Designing a minibinder for tRNA-specific adenosine deaminase

The target is tRNA-specific adenosine deaminase from Actinomycetota.

Target sequence: MEHTVKITGEHKDLYRGSFRDTPDEKIMRKALCLAHAAGEKGEIPVGAVIADVNGKTIAEGFNKREESKDPTDHAEIIAIRKASQMLKDWRLSGLTLFVTMEPCTMCAGAIVTSRISRVVFGAFNNKTGSVGSRIDILRDEILNTNIEVVSGVLISECEGVLAKFFADLR

Starting binder sequence: DEEVDRELDAIVAGFGDVFDDGRQLRPLMRRALTDPRQDRNIRNMLRDQLRYRFRDAENAAELRAEFDEDIDELLEELAEIRRRLQ

Predicted structure:
């Protein structure tokens, strides 16, 4: 008789959540709105928001690769550039990046370089995800990185906007 | 191997309700069967999602310690499977 770890079963009543959105969920919903907007323009629907410790939005981004003809115009890159312009500083220390899909290698590197303190993402990116799915640039001993990560925030909603976009293309 | 797949499915079932039915966990576990360096990615992924799932700061440290023990057990089960495949 094998007793497998029962993290969900033994501790299910400890996962009691409020029916109100958490602060992270509120901001992720803003990122989801941006993802929808990107999808309506024919872009892969990924949205990003950079916020301060109080939840105040500093900058927003959504995928613009097709519109701009720039392969680096991912939601995260756009949000980082706008935040730096808004704050007149390349250092984004103390800020949180919210993004509806796990950052790829390029965006994870930009997060490190910009000194963003915390990353919150929803859906996982099994193909190029670089915050755990394929590799992890944000917590890497050789790179000496240790950025705080929260994942799976509104994951069903974040997956849903991607699934609908690709279903509509078929 | 079919027996290995059933063992991975059993591990996923133990975590599935919290971690989106294990869709993220299973590819990592599969890679960990041949590359034990993936164990760190599994640990981080589970911890990242647990930060989201817990809202009551009063007992968050105790719950994290209990879940860290559960994560250690999962990784040991993977290590046992890995040893059998060598």
């Amino acid at each position: 008789m094998e007793h497998t770890v029962k993290i969900t079963g033994e501790h299910k009543d400890l996962y009691r959540g409020s029916f109100r959105d958490t602060p992270d969920e509120k901001i992720m919903r803003k990122a989801l709105c941006l993802a929808h907007a990107a999808g309506e323009k024919g872009e892969i629907p990924v949205g990003a928001v950079i916020a301060d410790v109080n939840g105040k939005t500093i900058a927003e981004g959504f995928n613009k690769r097709e519109e701009s003809k720039d392969p680096t115009d991912h939601a995260e890159i756009i949000a980082i550039r706008k935040a730096s312009q808004m704050l007149k500083d390349w250092r984004l220390s103390g800020l949180t990046l919210f993004v509806t899909m796990e950052p790829c290698t390029m965006c994870a590197g930009a997060i490190v370089t910009s000194r963003i303190s915390r990353v919150v993402f929803g859906a996982f990116n099994n193909k190029t995800g670089s915050v755990g799915s394929r590799i992890d640039i944000l917590r890497d001993e050789i790179l000496n990185t240790n950025i705080e990560v929260v994942s799976g925030v509104l994951i069903s909603e974040c997956e849903g906007v991607l699934a609908k976009f690709f279903a509509d293309l078929r | 191997d079919e027996e290995v797949d059933r063992e991975l499915d059993a591990i996923v079932a133990g975590f599935g309700d919290v971690f989106d039915d294990g869709r993220q966990l299973r590819p990592l576990m599969r890679r960990a069967l041949t590359d034990p360096r993936q164990d760190r990615n599994i640990r981080n992924m589970l911890r990242d999602q647990l930060r989201y799932r817990f809202r009551d700061a009063e007992n968050a440290a105790e719950l994290r310690a209990e879940f860290d023990e559960d994560i250690d057990e999962l990784l040991e089960e993977l290590a046992e499977i890995r040893r059998r495949l060598q």

All structures and outcomes here come from comparing computed predictions, not from measurements.

How does swapping Q to Y at position 38 and E to A at position 73 look for binding? Promising: predicted binding improves on the starting design. In helix 3, Q38 only grazes the target's R134, whereas Y38 lies against it and hydrogen-bonds to its backbone. In helix 4, A73 gives up contact with the target's V5. The ring may steady the binder against the target loop, though neither swap is tested alone. This candidate becomes the current lead.

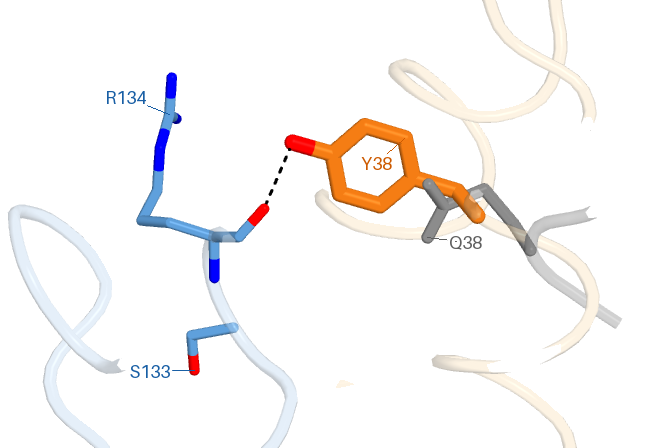
Q to Y at position 38 beside the target's S133 and R134, with the old side chain gray, the new one orange and target residues blue. Each close-up shows one of several predicted models, with close polar atoms joined by dashes; the text counts only contacts that most of the models share.

Rank M to F at position 45 plus F to A at position 54 against the current lead: which binds more strongly? The lead, by a wide predicted margin. Its M45 rests against the target's F124, while its F54 has no lasting contact. The candidate cannot be placed reliably, so its contacts are unknown, but a rigid ring may fit poorly where flexible methionine sits.

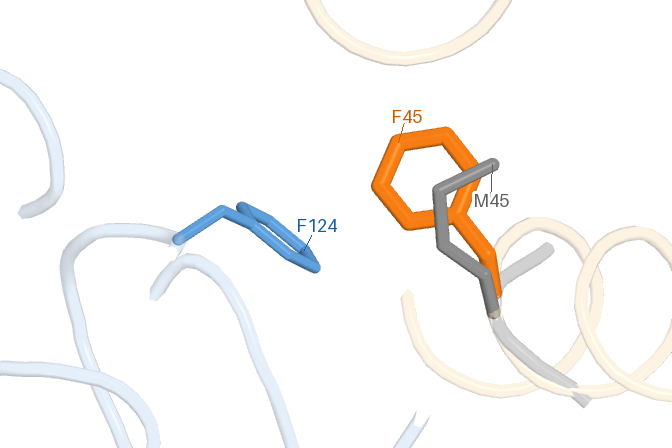
M to F at position 45, overlaid on the earlier pose, with the target's F124.

Does swapping N to M at position 41 and F to M at position 67 bring stronger binding? No, predicted binding weakens sharply. The binder's N41 hydrogen-bonds to the backbone of the target's G132; methionine cannot replace that bond and meets the target's F124 instead. Position 67 trades contact with the target's I7 for a faint touch on its Y15. The binder shifts, and either loss could be responsible.

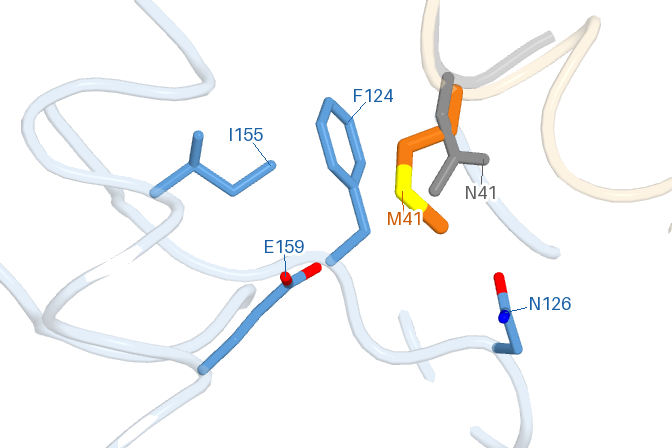
N to M at position 41, with the old binder overlaid on the new pose, near the target's F124, N126, I155 and E159.

Is Y to E at position 52 with F to A at position 54 an improvement or a regression? A large predicted regression. The binder's Y52 hydrogen-bonds to the target's E25 and nestles against its G152 and V153. In a shifted pose, E52 forms a salt bridge with the target's R118 but approaches its acidic D24 and E148, while A54 brushes the target's L14. Losing the ring and adding charge repulsion plausibly outweigh the new bridge.

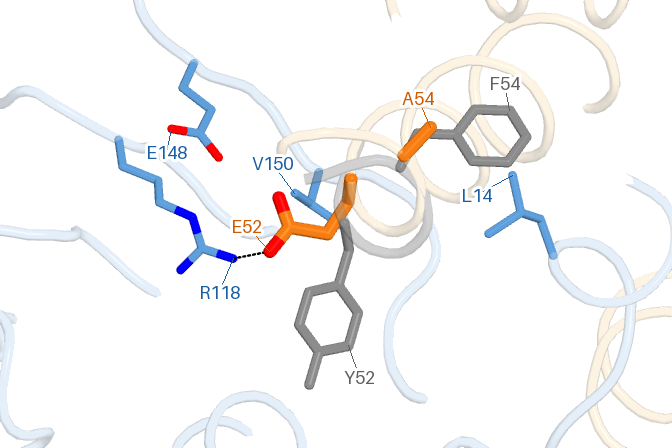
Y to E at position 52 and F to A at position 54, with the old binder overlaid on the new pose, near the target's L14, R118, E148 and V150.

Is Y to D at position 38 with R to M at position 51 harmful or helpful? Very harmful, the prediction suggests. In the lead, Y38 and R51 hydrogen-bond to the target backbone at R134 and V149, respectively. The candidate finds no dependable placement, perhaps because helix 3 loses both anchors at once.

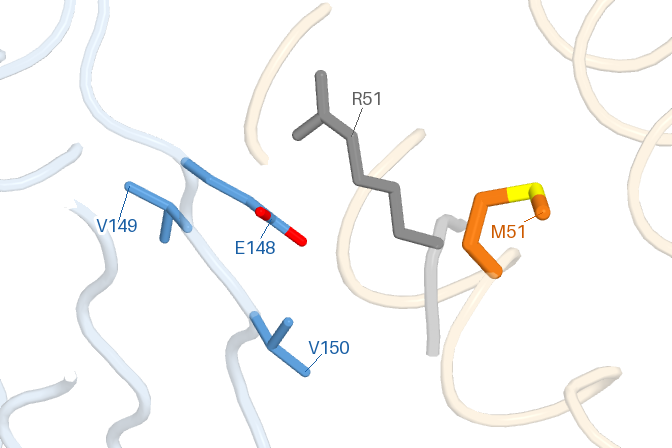
R to M at position 51, with the target's E148, V149 and V150.

How does D to I at position 17 with D to V at position 70 look for binding? Poor; modelled binding deteriorates greatly. Loop position 17, previously without a stable partner, reaches the target's Y15, while position 70 leaves the target's V5 and skims its H3. The binder shifts and its Q49 and R51 lose packing against the target's S151 and V150, which may cost more than isoleucine adds.

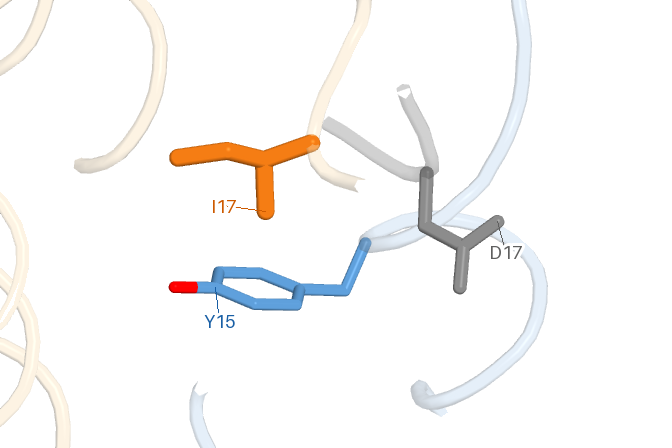
D to I at position 17, with the old binder overlaid on the new pose, beside the target's Y15.

Which binds more strongly, the current lead or a candidate with D to V at position 17 and L to Q at position 63? Neither; their predictions look equivalent. Position 17 has no lasting contact either way, and position 63, in helix 4, exchanges packing against the target's H11 for a light touch on its Y15. That leucine contact seems dispensable, but the lead stays.

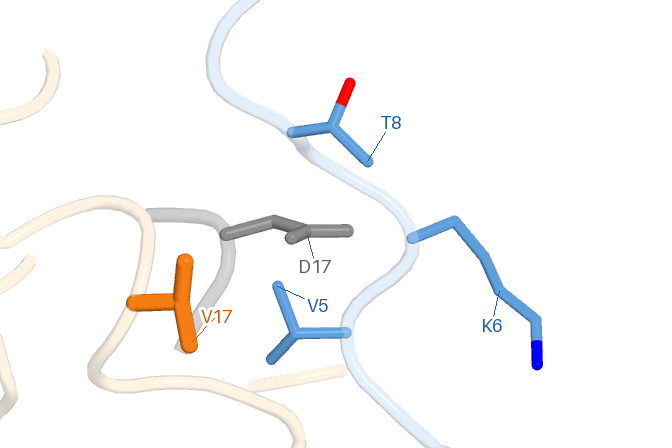
D to V at position 17, with the target's V5, K6 and T8.

Does R to Q at position 23 with Y to F at position 38 strengthen binding? No, computed binding is much weaker. In helix 2, neutral Q23 loses the salt bridge to the target's E159. F38 still leans on the target's R134 but lacks the hydroxyl to bond with its backbone. Both polar links may matter, though their shares cannot be separated.

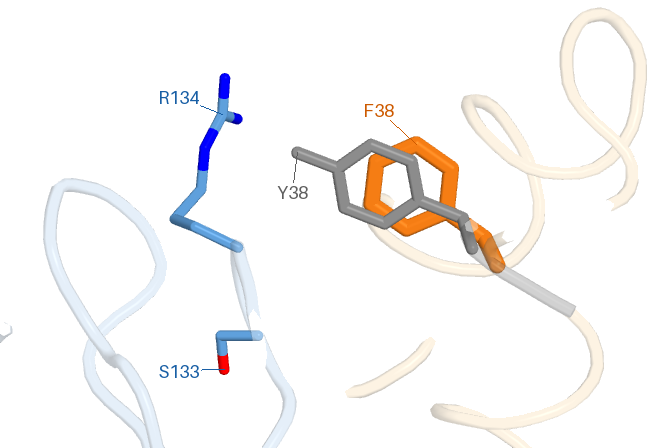
Y to F at position 38, with the target's S133 and R134.

Is P to K at position 27 with F to A at position 54 an improvement or a regression? A predicted improvement. K27 grazes the target's N126 where proline had no stable contact, and position 54 remains unengaged. The pose shifts, bringing the binder's R51 against the target's E148. Removing proline may favor helix 2, but the direct contacts explain little. Both swaps join the current lead. Since A54 is tolerated here, its earlier partner swaps look the likelier causes of those setbacks.

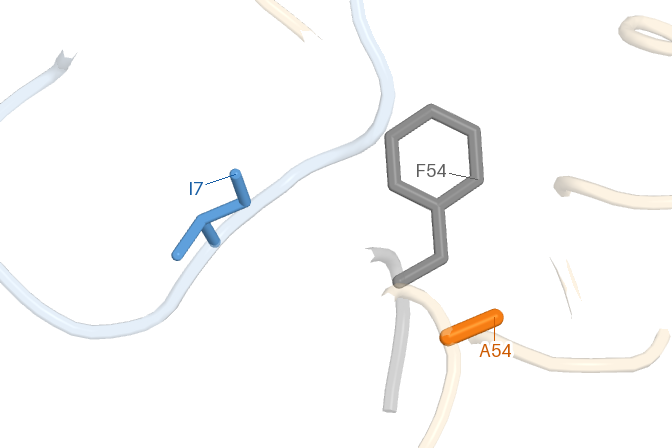
F to A at position 54, with the target's I7.

Is M to Y at position 45 with R to V at position 53 harmful or helpful? Severely harmful to predicted binding. Valine removes a positive charge that sat near the target's R16, which might seem useful, yet no reliable pose emerges. An aromatic ring again replaces the methionine beside the target's F124, suggesting a poor fit there without isolating it.

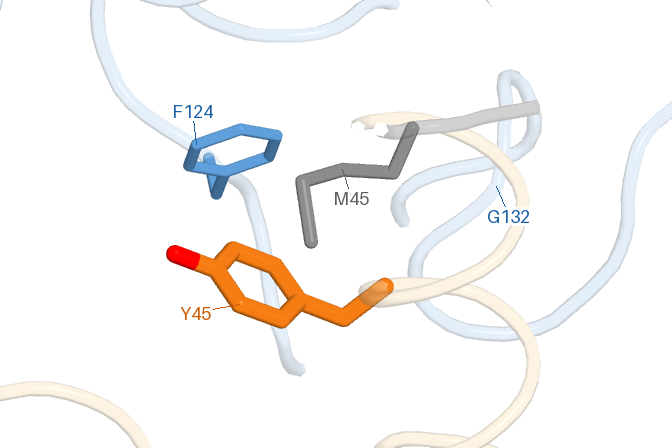
M to Y at position 45, overlaid on the earlier pose, with the target's F124 and G132.

How does D to L at position 17 with N to Q at position 41 look for binding? Unremarkable, with predicted binding about unchanged. Position 17 goes from brushing the target's K12 to resting on its Y15. The longer amide of Q41 keeps the backbone bond to the target's G132, adds one to its R134 and touches its I135. The extra contacts bring no evident gain, and neither swap is kept.

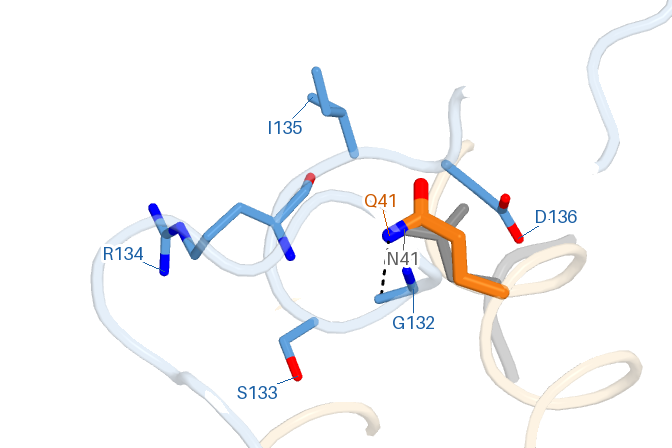
N to Q at position 41, with the target's G132 through D136.

Rank Q to M at position 49 plus D to N at position 70 against the current lead: which binds more strongly? The lead is predicted to, by far. Its Q49 only skims the target's F124 and S151, and its D70 has no persistent partner. The candidate cannot be positioned with confidence, a result these sparse contacts do not explain.

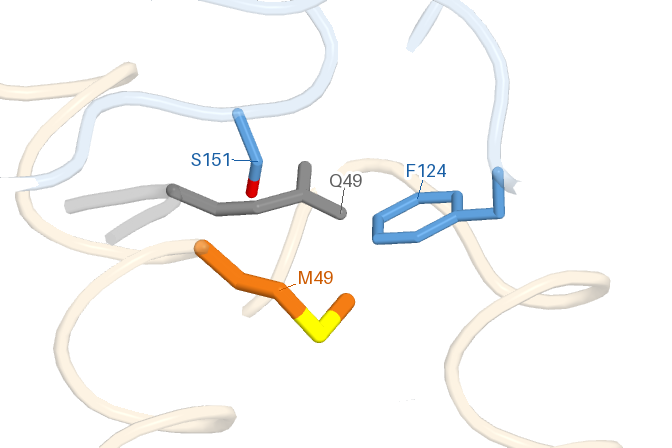
Q to M at position 49, overlaid on the earlier pose, with the target's F124 and S151.

Does K to P at position 27 with Y to Q at position 38 bring stronger binding? No, expected binding falls steeply. With these starting residues restored, the binder sits differently. P27 loses the light touch on the target's N126, and Q38 grazes that residue instead of holding the target's R134. This fits a role for the tyrosine, although proline may share the blame.

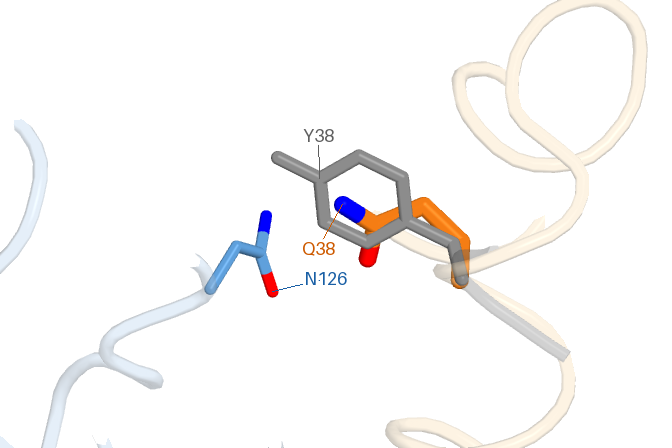
Y to Q at position 38, with the old binder overlaid on the new pose, beside the target's N126.

Is Y to F at position 52 with R to S at position 53 an improvement or a regression? A major regression in modelled binding. Y52 hydrogen-bonds to the target's E25 and the backbone of its L154; F52, in a shifted pose, merely brushes the target's T22 and D24. S53 sheds the like-charge encounter with the target's R16 but gains no partner. The missing hydroxyl is the likelier cause.

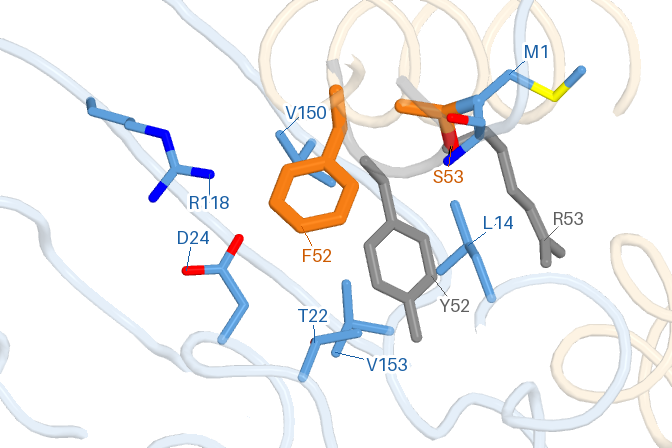
Y to F at position 52 and R to S at position 53, with target residues including T22, D24, V150 and V153.

Is Q to K at position 24 with L to I at position 28 harmful or helpful? Very harmful, by prediction. K24 stays against the target's F124 and gains a salt bridge to its E159, but forfeits glutamine's hydrogen bonds to the target's N126 and S133. I28 scarcely reaches that serine, where leucine sat snugly, and the binder shifts. Shape and hydrogen bonding seem to matter more here than an added charge pair.

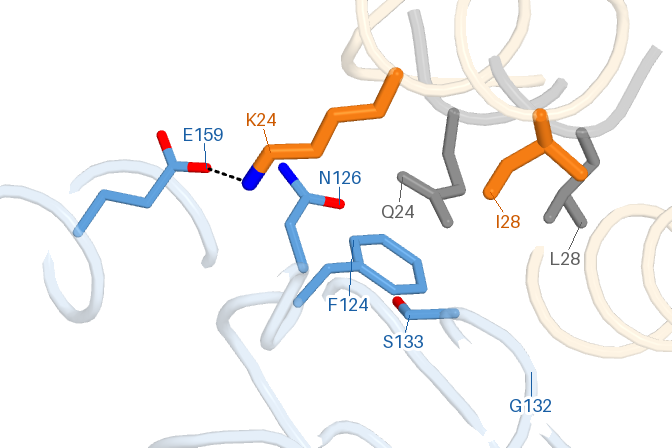
Q to K at position 24 and L to I at position 28, with the target's F124, N126, G132, S133 and E159.

The best design overall carries P to K at position 27, Q to Y at position 38, F to A at position 54 and E to A at position 73. It is predicted to bind far better than the start, with a confidently modelled interface.

Final binder sequence: DEEVDRELDAIVAGFGDVFDDGRQLRKLMRRALTDPRYDRNIRNMLRDQLRYRARDAENAAELRAEFDEDIDALLEELAEIRRRLQ

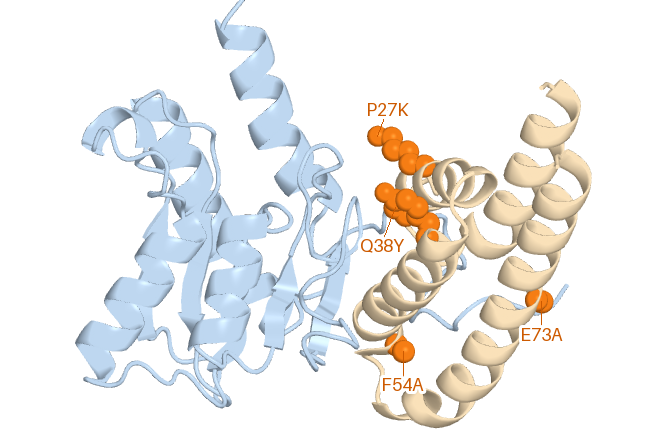
The final complex, with the target pale blue, the binder pale orange and side chains that differ from the start as orange spheres.

The predictions favor an interface carried by binder helices 2 and 3, though paired swaps make each residue's role an inference. On helix 2, they favor positive R23 opposite the target's E159, an amide at position 24 for its N126 and S133, and leucine at position 28. On helix 3, they favor Y38 and an amide at position 41 for the backbone of the target's G132 to R134 loop, flexible M45 against its F124, R51 along its V149 strand, and Y52 bonding to its E25 and L154. They argue against rings at position 45, removing either tyrosine's hydroxyl, and trading established hydrogen bonds for new salt bridges or hydrophobic contacts.